The target was the FlgN protein from Flavobacteriia.

Target sequence: MKSKILKDWQNREKSIEELHNDSIVWISEINFIRDEIRFLEHLLKDNYIDCLSAGLYKKIETLVNQMSFERVAGKTLEIVIKEQEAVLSNLIKTNSVLSNKNYLDNHRKLEFEMDSFAAKYKRIKKEIFEIIENVMKQKEQKKLLS

Starting minibinder sequence: MSLREFLKMMARAYIKHEGLNYGKLVRFIASWLMDYGETDDPEEAREIAEEIVNEVLEEIEEEEEE

Predicted starting complex, target first:
């Protein structure tokens, strides 16, 4: 949190290299999150019976919806970022990147959207942890009673 | 359940479902370490993640030899 507000208040402009690097990093993060969501969906599927036994089906349904929404958001963001990279490539040829306010405004919107995307995934991870922890506690409790 | 025990369990599940891709698995574990605030240094997160993954791989190998 410490640097984002400060950057905005400093009104710092990014270099062409920084703009391009943002896109590289964002695509890498989107691909990473997509692969992780696929794994987490499999994990929940494998633990589905235990989750139902623990009374967690409302939490599971909400979480599956959140993961599905995140997957769609990632696809949308990836497309927009790639389109913005094509625009950047064109603006470099005409030496007009830093004077194109529309491009720069769209880049800032993408930065905000990527931050939100990452924050939503962070919340999904927290919910996965809570669910698995609950399931493991109940499985241990059942062993002690048997 | 400690975060470390959770991440070891997640690593086992990851290997089961995705197969062993050391780099991806380390990145996966490191991202959880950073999100839970265990560290905000990416290099430290990677080092801890490697320790966790290596421990899991050793445990799996020992289990298969029995």
């Amino acid at each position: 949190m410490k640097s984002k507000i400060l950057k905005d208040w400093q009104n710092r402009e990014k270099s062409i290299e920084e703009l391009h690097n943002d896109s590289i990093v964002w695509i890498s993060e989107i691909n990473f999150i997509r692969d992780e969501i696929r794994f987490l969906e499999h994990l929940l599927k494998d633990n589905y019976i235990d989750c139902l036994s623990a009374g967690l089906y409302k939490k599971i349904e909400t979480l599956v919806n959140q993961m599905s929404f995140e997957r769609v958001a990632g696809k949308t963001l990836e497309i927009v970022i790639k389109e913005q990279e094509a625009v950047l490539s064109n603006l470099i040829k005409t030496n007009s990147v830093l004077s194109n306010k529309n491009y720069l405004d769209n880049h800032r919107k993408l930065e905000f959207e990527m931050d939100s995307f990452a924050a939503k995934y962070k919340r999904i991870k927290k919910e996965i942890f809570e669910i698995i922890e609950n399931v493991m506690k109940q499985k241990e409790q059942k062993k002690l009673l048997s | 359940m400690s975060l470390r025990e959770f991440l070891k369990m997640m690593a086992r599940a990851y290997i089961k479902h995705e197969g062993l891709n050391y780099g991806k698995l380390v990145r996966f574990i490191a991202s959880w370490l950073m999100d839970y605030g265990e560290t905000d240094d990416p290099e430290e997160a990677r080092e801890i993640a490697e320790e966790i993954v290596n421990e899991v791989l050793e445990e799996i190998e020992e289990e298969e030899e029995e």

All structures and binding effects described here came from computation rather than measurement.

The first candidate changed binder tryptophan 32 to tyrosine, and it outperformed the starting design in silico. Trp32 had rested against target Lys125 and Ile128, whereas the smaller ring of tyrosine met target Phe129. Binder Met10 gained contacts with target Ile132 and Met136, and binder Phe6 with target Glu133, although binder Met9 and Tyr36 lost some packing. The smaller side chain may have let the helices settle more favorably. This candidate became the parent sequence, the running best on which further replacements were made.

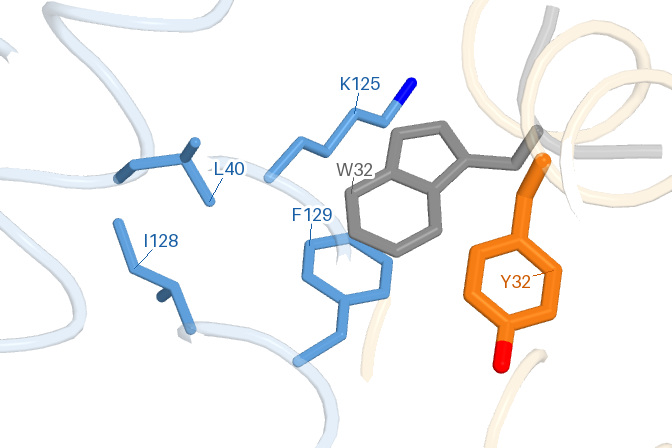
Binder tryptophan 32 (old side chain, gray) to tyrosine (new, orange), with target Leu40, Lys125, Ile128 and Phe129 in blue. Here and below, any dashes link polar atoms that lie close in one sampled model; the text goes by what most predictions agree on, which may be fewer bonds.

Changing histidine 17 to valine in the binder's first helix decreased predicted affinity. Valine kept the packing against target Phe39 and His42 but could not reproduce the histidine's hydrogen bond to target Asp46. A salt bridge from binder Lys16 to the same aspartate also disappeared. Losing these polar links probably contributed to the decline, and the parent sequence was retained.

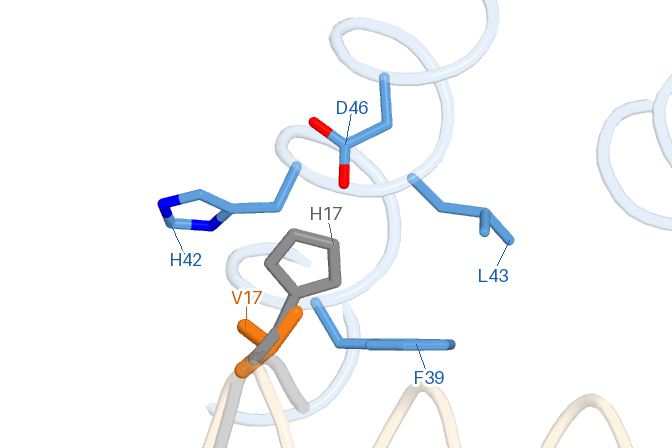
Binder histidine 17 to valine, with target Phe39, His42, Leu43 and Asp46.

In the binder's second helix, arginine 27 was changed to tryptophan, and the candidate underperformed by a wide margin in silico. Arg27 had lain against target Phe32 while hydrogen bonding to target Ser28, a double role suited to a long, flexible chain with a polar tip. A rigid ring system may have been unable to do both, but the complex could not be modelled reliably enough to tell. Arg27 stayed.

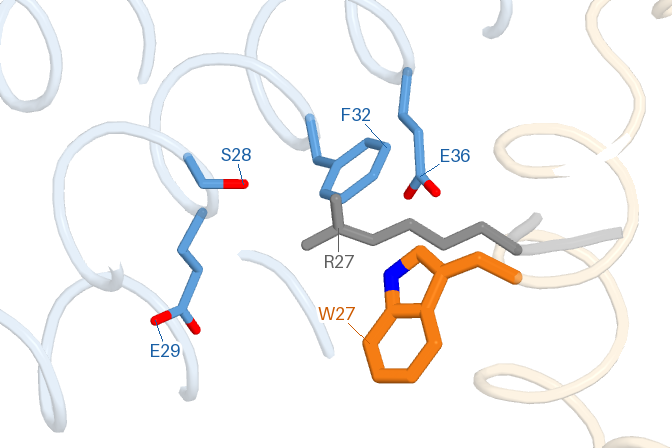
Binder arginine 27 to tryptophan, with target Ser28, Glu29, Phe32 and Glu36.

The next candidate combined three binder replacements: methionine 10 to tryptophan, histidine 17 to arginine and phenylalanine 28 to arginine. Predicted affinity decreased sharply. In the parent sequence, Met10 had touched target Leu43, Ile132 and Met136, His17 had engaged target Phe39, His42 and Asp46, and Phe28 had met target Glu36, Phe39 and Phe129. Added bulk and charge could both have disrupted this largely nonpolar surface. No dependable binding arrangement emerged, no single replacement could be blamed, and all three were dropped.

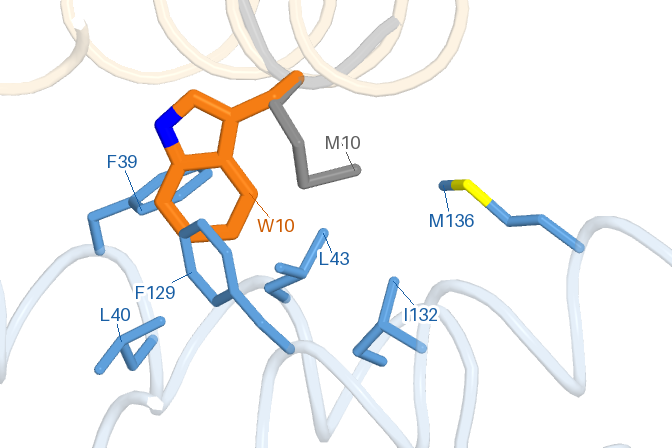
Binder methionine 10 to tryptophan, with the variant laid onto the parent's pose beside target Phe39, Leu40, Leu43, Phe129, Ile132 and Met136.

Another candidate changed binder leucine 3 to glutamine, tyrosine 14 to phenylalanine and histidine 17 to valine. It outperformed the parent sequence in silico. Neither residue at position 3 touched the target consistently. Phe14 packed against target Phe39 as tyrosine had, now without a hydroxyl group. Val17 again gave up the bond to target Asp46, but this time reached target Arg38 as well as Phe39 and His42, while binder Phe28 gained target Phe32.

Since valine alone had been unfavorable, the gain presumably came from the other replacements or from the combination. All three were carried forward.

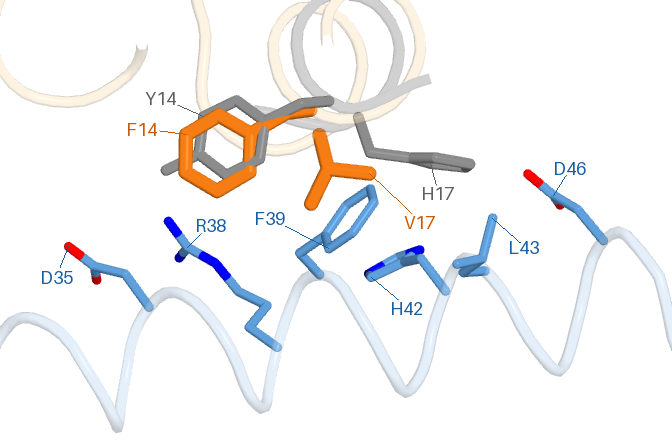
Binder histidine 17 to valine and tyrosine 14 to phenylalanine, with target Asp35, Arg38, Phe39, His42, Leu43 and Asp46.

Predicted affinity decreased when binder methionine 10 was changed to glutamine. Methionine had spanned target Leu43, Phe129 and Met136, and glutamine kept only Phe129. The two side chains are similar in length, so the polar amide was probably a poor match for these hydrophobic neighbors. Met10 was kept.

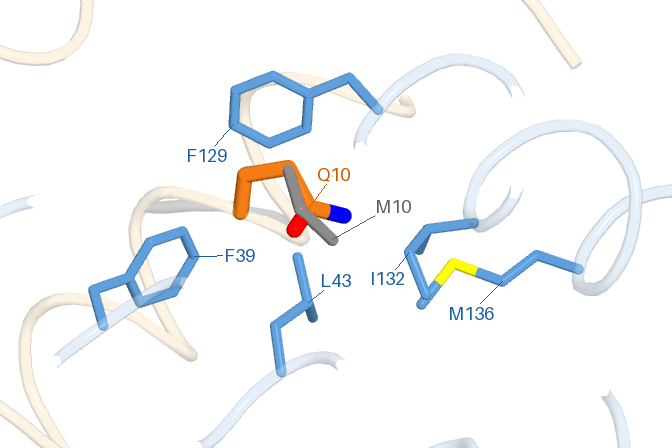
Binder methionine 10 to glutamine, with target Phe39, Leu43, Phe129, Ile132 and Met136.

With binder phenylalanine 28 changed to leucine, the candidate badly underperformed in silico. The ring had touched target Glu36 and the aromatic residues Phe32, Phe39 and Phe129, thereby linking two target helices. Leucine reached only Glu36, and binder Met1, Met10 and Ser31 lost contacts too. Hydrophobicity alone seemed insufficient here without the reach and flat face of the ring, which was retained.

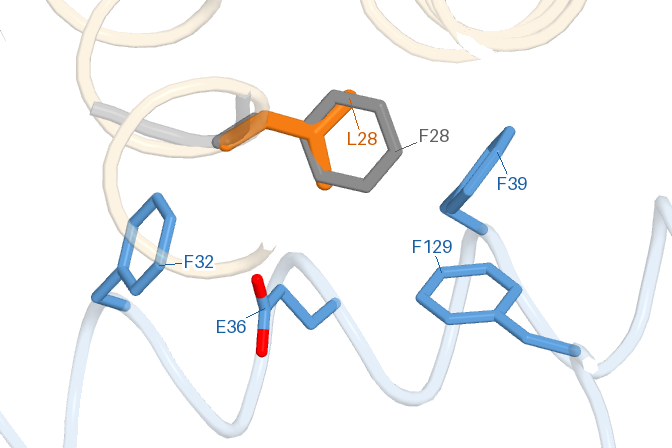
Binder phenylalanine 28 to leucine, with target Phe32, Glu36, Phe39 and Phe129.

Changing phenylalanine 6 to lysine in the binder's first helix caused a large decrease in predicted affinity. Phe6 had packed against target Phe129, Ile132 and Glu133. Lysine formed a salt bridge with Glu133 but left the two hydrophobic residues, and binder Met10 lost target Leu43 and Met136. The new charge pair apparently could not repay the lost nonpolar packing, and the replacement was discarded.

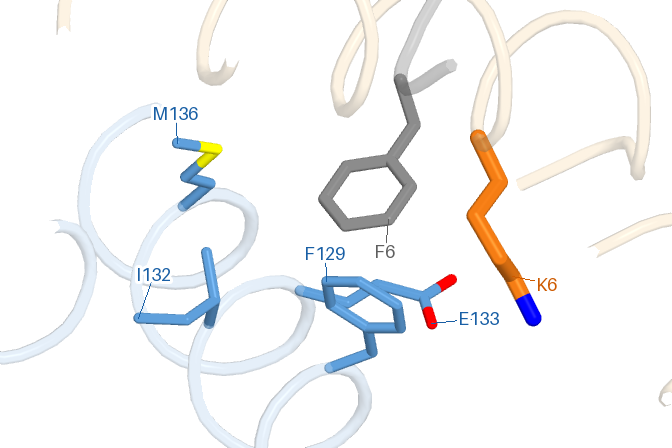
Binder phenylalanine 6 to lysine, with target Phe129, Ile132, Glu133 and Met136.

A candidate changing binder aspartate 35 to arginine fell far below the parent sequence in silico. The aspartate had sat against target Lys122, in a lysine-rich stretch suited to a negative charge. With arginine, the binder adopted a different pose, in which the new residue touched target Phe69 and made a backbone hydrogen bond with target Lys120. Charge repulsion may have disfavored the original placement. The binder kept Asp35.

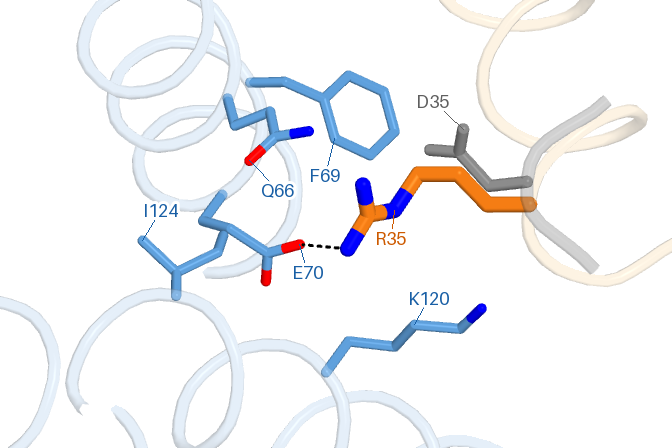
Binder aspartate 35 to arginine, with the old binder laid onto the new pose beside target Gln66, Phe69, Glu70, Lys120 and Ile124.

At the adjacent binder position, tyrosine 36 was changed to aspartate, and predicted affinity decreased. Tyrosine had lain along target Lys125 and Lys126. Despite its complementary charge, aspartate made no lasting contact with the target, probably because it was too short and offered little surface for the lysines' hydrocarbon stems. The parent sequence was unchanged.

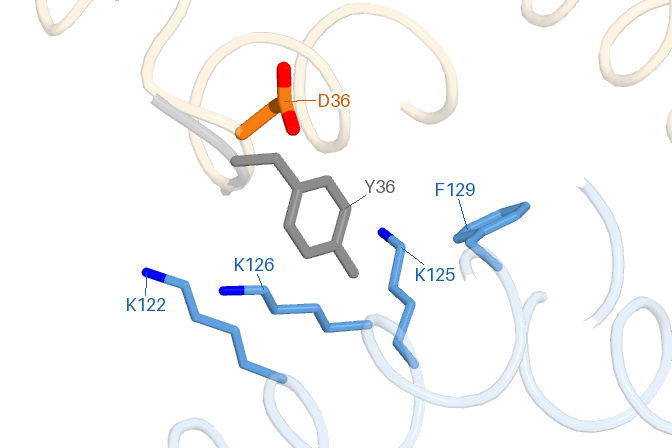
Binder tyrosine 36 to aspartate, with target Lys122, Lys125, Lys126 and Phe129.

Binder phenylalanine 6 was then changed to tyrosine, which greatly decreased predicted affinity. Tyrosine hydrogen bonded to the backbone of target Phe129 and still touched target Glu133, but it no longer packed against Phe129 or Ile132. Accommodating the hydroxyl may have drawn the ring off its hydrophobic seat. As with lysine, a polar interaction came at the expense of packing, and Phe6 remained.

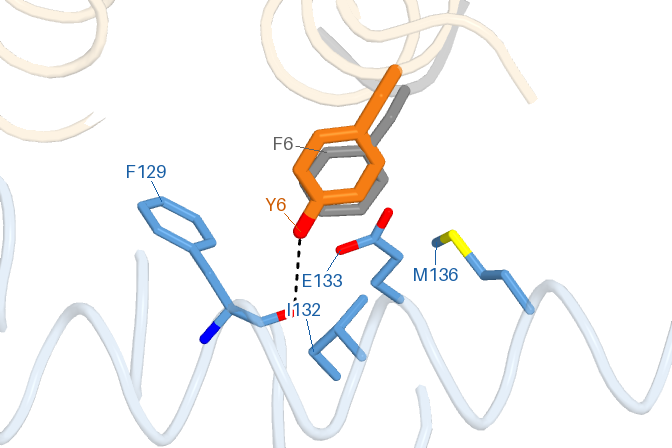
Binder phenylalanine 6 to tyrosine, with target Phe129, Ile132, Glu133 and Met136.

Changing binder tyrosine 36 to methionine increased predicted affinity. Methionine gave up target Lys125, kept Lys126 and reached Phe129. Elsewhere, binder Met1 gained a backbone hydrogen bond with target Glu140. Set beside the aspartate result, this suggested that position 36 benefited from nonpolar length, with flexibility helping it reach the target's aromatic ring. This candidate became the parent sequence.

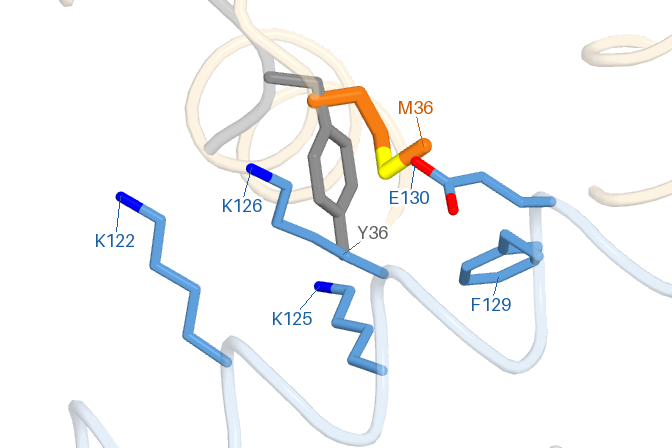
Binder tyrosine 36 to methionine, with target Lys122, Lys125, Lys126, Phe129 and Glu130.

Reverting binder glutamine 3 to leucine left predicted affinity essentially unchanged. Glutamine had only grazed target Glu133, and leucine found no regular partner. Position 3 therefore seemed to have contributed little to the earlier triple replacement, pointing to Phe14, alone or together with Val17, as the likelier source of that gain. Gln3 stayed in the parent sequence.

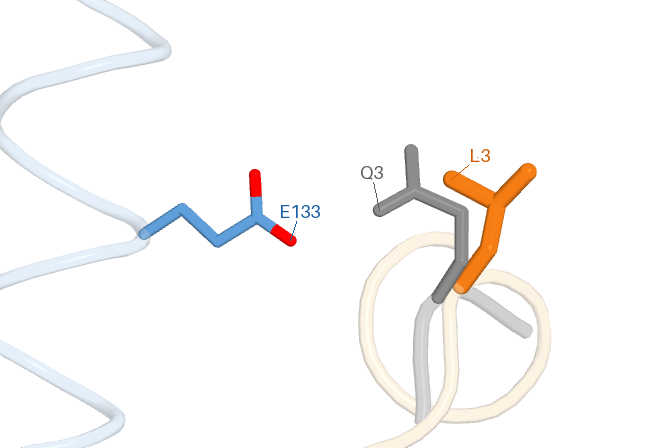
Binder glutamine 3 to leucine, with target Glu133.

The candidate that changed binder methionine 10 to phenylalanine underperformed severely in silico. The ring kept target Leu43 and Phe129 and exchanged Met136 for Phe39. Meanwhile, binder Ala13 lost target Phe39, binder Val17 lost target Arg38, and binder Lys24 came near that like-charged arginine. The rigid ring probably displaced its neighbors. Together with the glutamine result, this suggested a need for a side chain both nonpolar and pliable, and Met10 was retained.

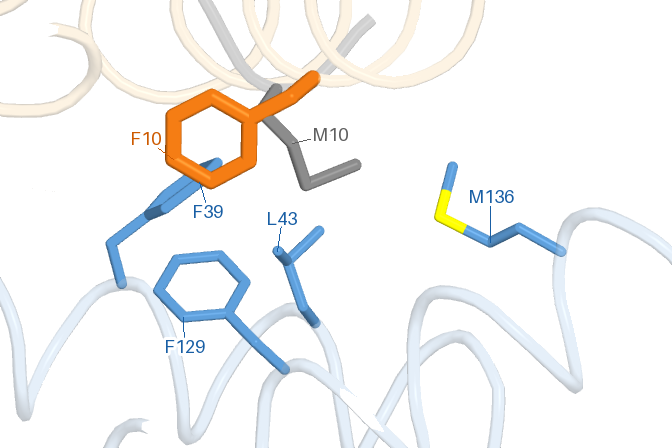
Binder methionine 10 to phenylalanine, with target Phe39, Leu43, Phe129 and Met136.

When binder phenylalanine 14 was changed to tryptophan, the candidate roughly matched the parent sequence in silico. The larger ring kept target Phe39 and extended to target Asp35 and Glu36. However, binder Val17, Glu18 and Met36 lost contact with target Arg38, Asp35 and Phe129, respectively. Gains and losses may have cancelled, and the replacement was not adopted.

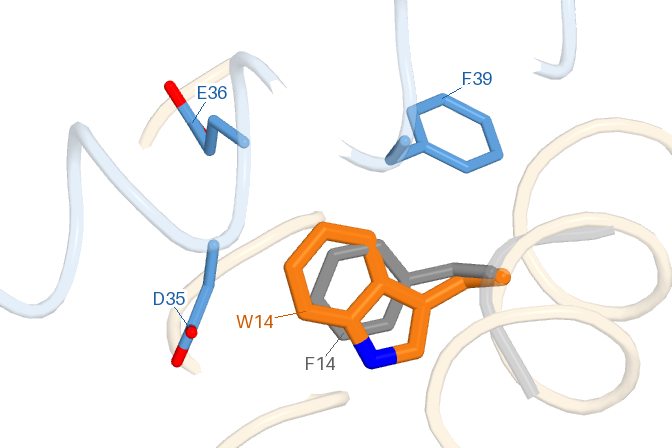
Binder phenylalanine 14 to tryptophan, with target Asp35, Glu36 and Phe39.

A steep decrease in predicted affinity followed the change of binder phenylalanine 6 to asparagine. In this parent sequence, the ring had covered target Phe129, Ile132, Glu133 and Met136. Asparagine engaged only Glu133, to which it hydrogen bonded, and binder Met1 lost its hold on target Met136 and Glu140. Like lysine and tyrosine, asparagine appeared to trade valuable hydrophobic packing for a polar bond. Phe6 was kept again.

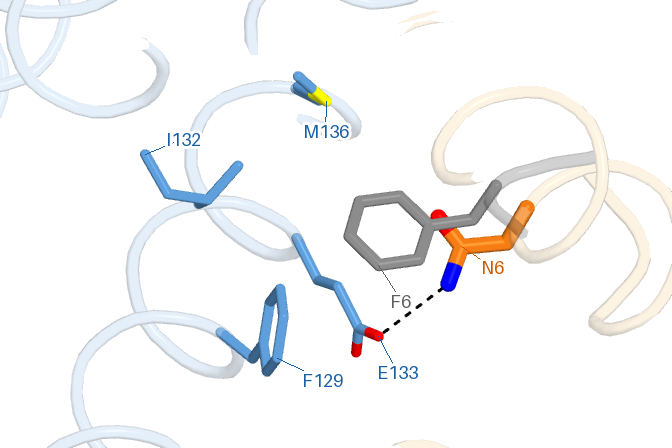
Binder phenylalanine 6 to asparagine, with target Phe129, Ile132, Glu133 and Met136.

Changing binder phenylalanine 14 to leucine produced a candidate that markedly underperformed in silico. Leucine still touched target Phe39, so its own contacts did not explain the result. Nearby, however, binder Met10 lost target Leu43 and Met136, and binder Val17 lost target Arg38. Because tyrosine, phenylalanine and tryptophan had all been accommodated at position 14, an aromatic ring may have helped seat the whole first helix. Leucine was not carried forward.

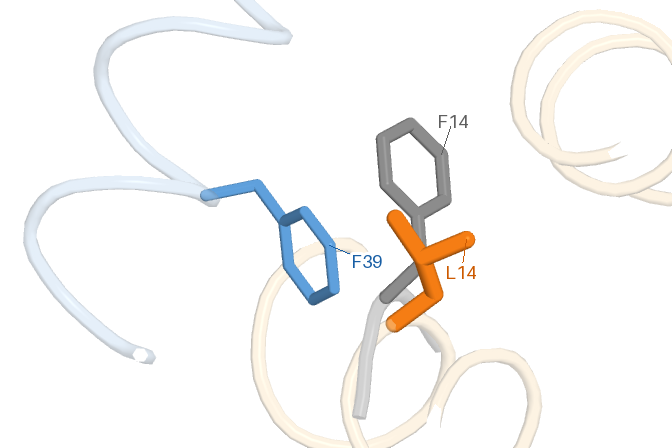
Binder phenylalanine 14 to leucine, with target Phe39.

The best design overall was thus the parent sequence established by tyrosine 36 to methionine, which also carried Gln3, Phe14, Val17 and Tyr32. It far outperformed the starting design in silico, and its interface was predicted with confidence.

Final sequence: MSQREFLKMMARAFIKVEGLNYGKLVRFIASYLMDMGETDDPEEAREIAEEIVNEVLEEIEEEEEE

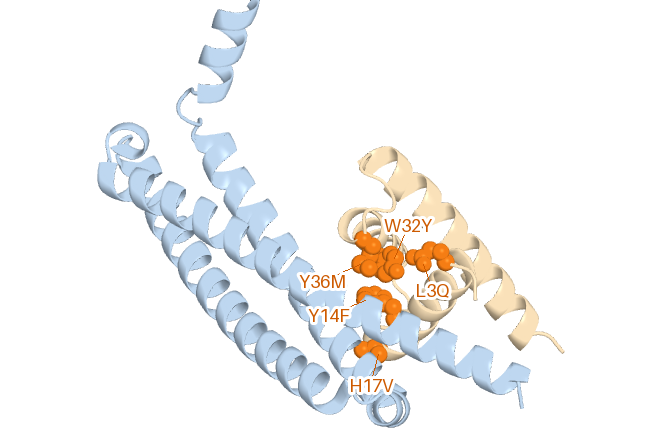
The final complex, with the target pale blue, the binder pale orange and the side chains that differ from the start as orange spheres.

The predictions favored a binder that covered the hydrophobic surface around target Phe39, Leu43, Phe129, Ile132 and Met136 with closely fitted side chains. On the binder, this meant phenylalanine at 6 and 28, flexible methionine at 10, and an aromatic ring at 14. Tyrosine at 32 and methionine at 36 were preferred beside target Phe129. Position 3 mattered little, and valine at 17 was favored only in combination.

Around this core, the modelled interface paired binder Arg27 with target Ser28 and Phe32, and binder Asp35 with target Lys122 and Lys125. Binder Glu18 and Lys24 formed salt bridges with target Arg38 and Asp35, respectively, though neither was varied. The predictions argued against polar groups at binder positions 6 and 10, a rigid ring at 10 or 27, leucine in place of the rings at 14 and 28, a positive charge at 35, and a short acidic side chain at 36.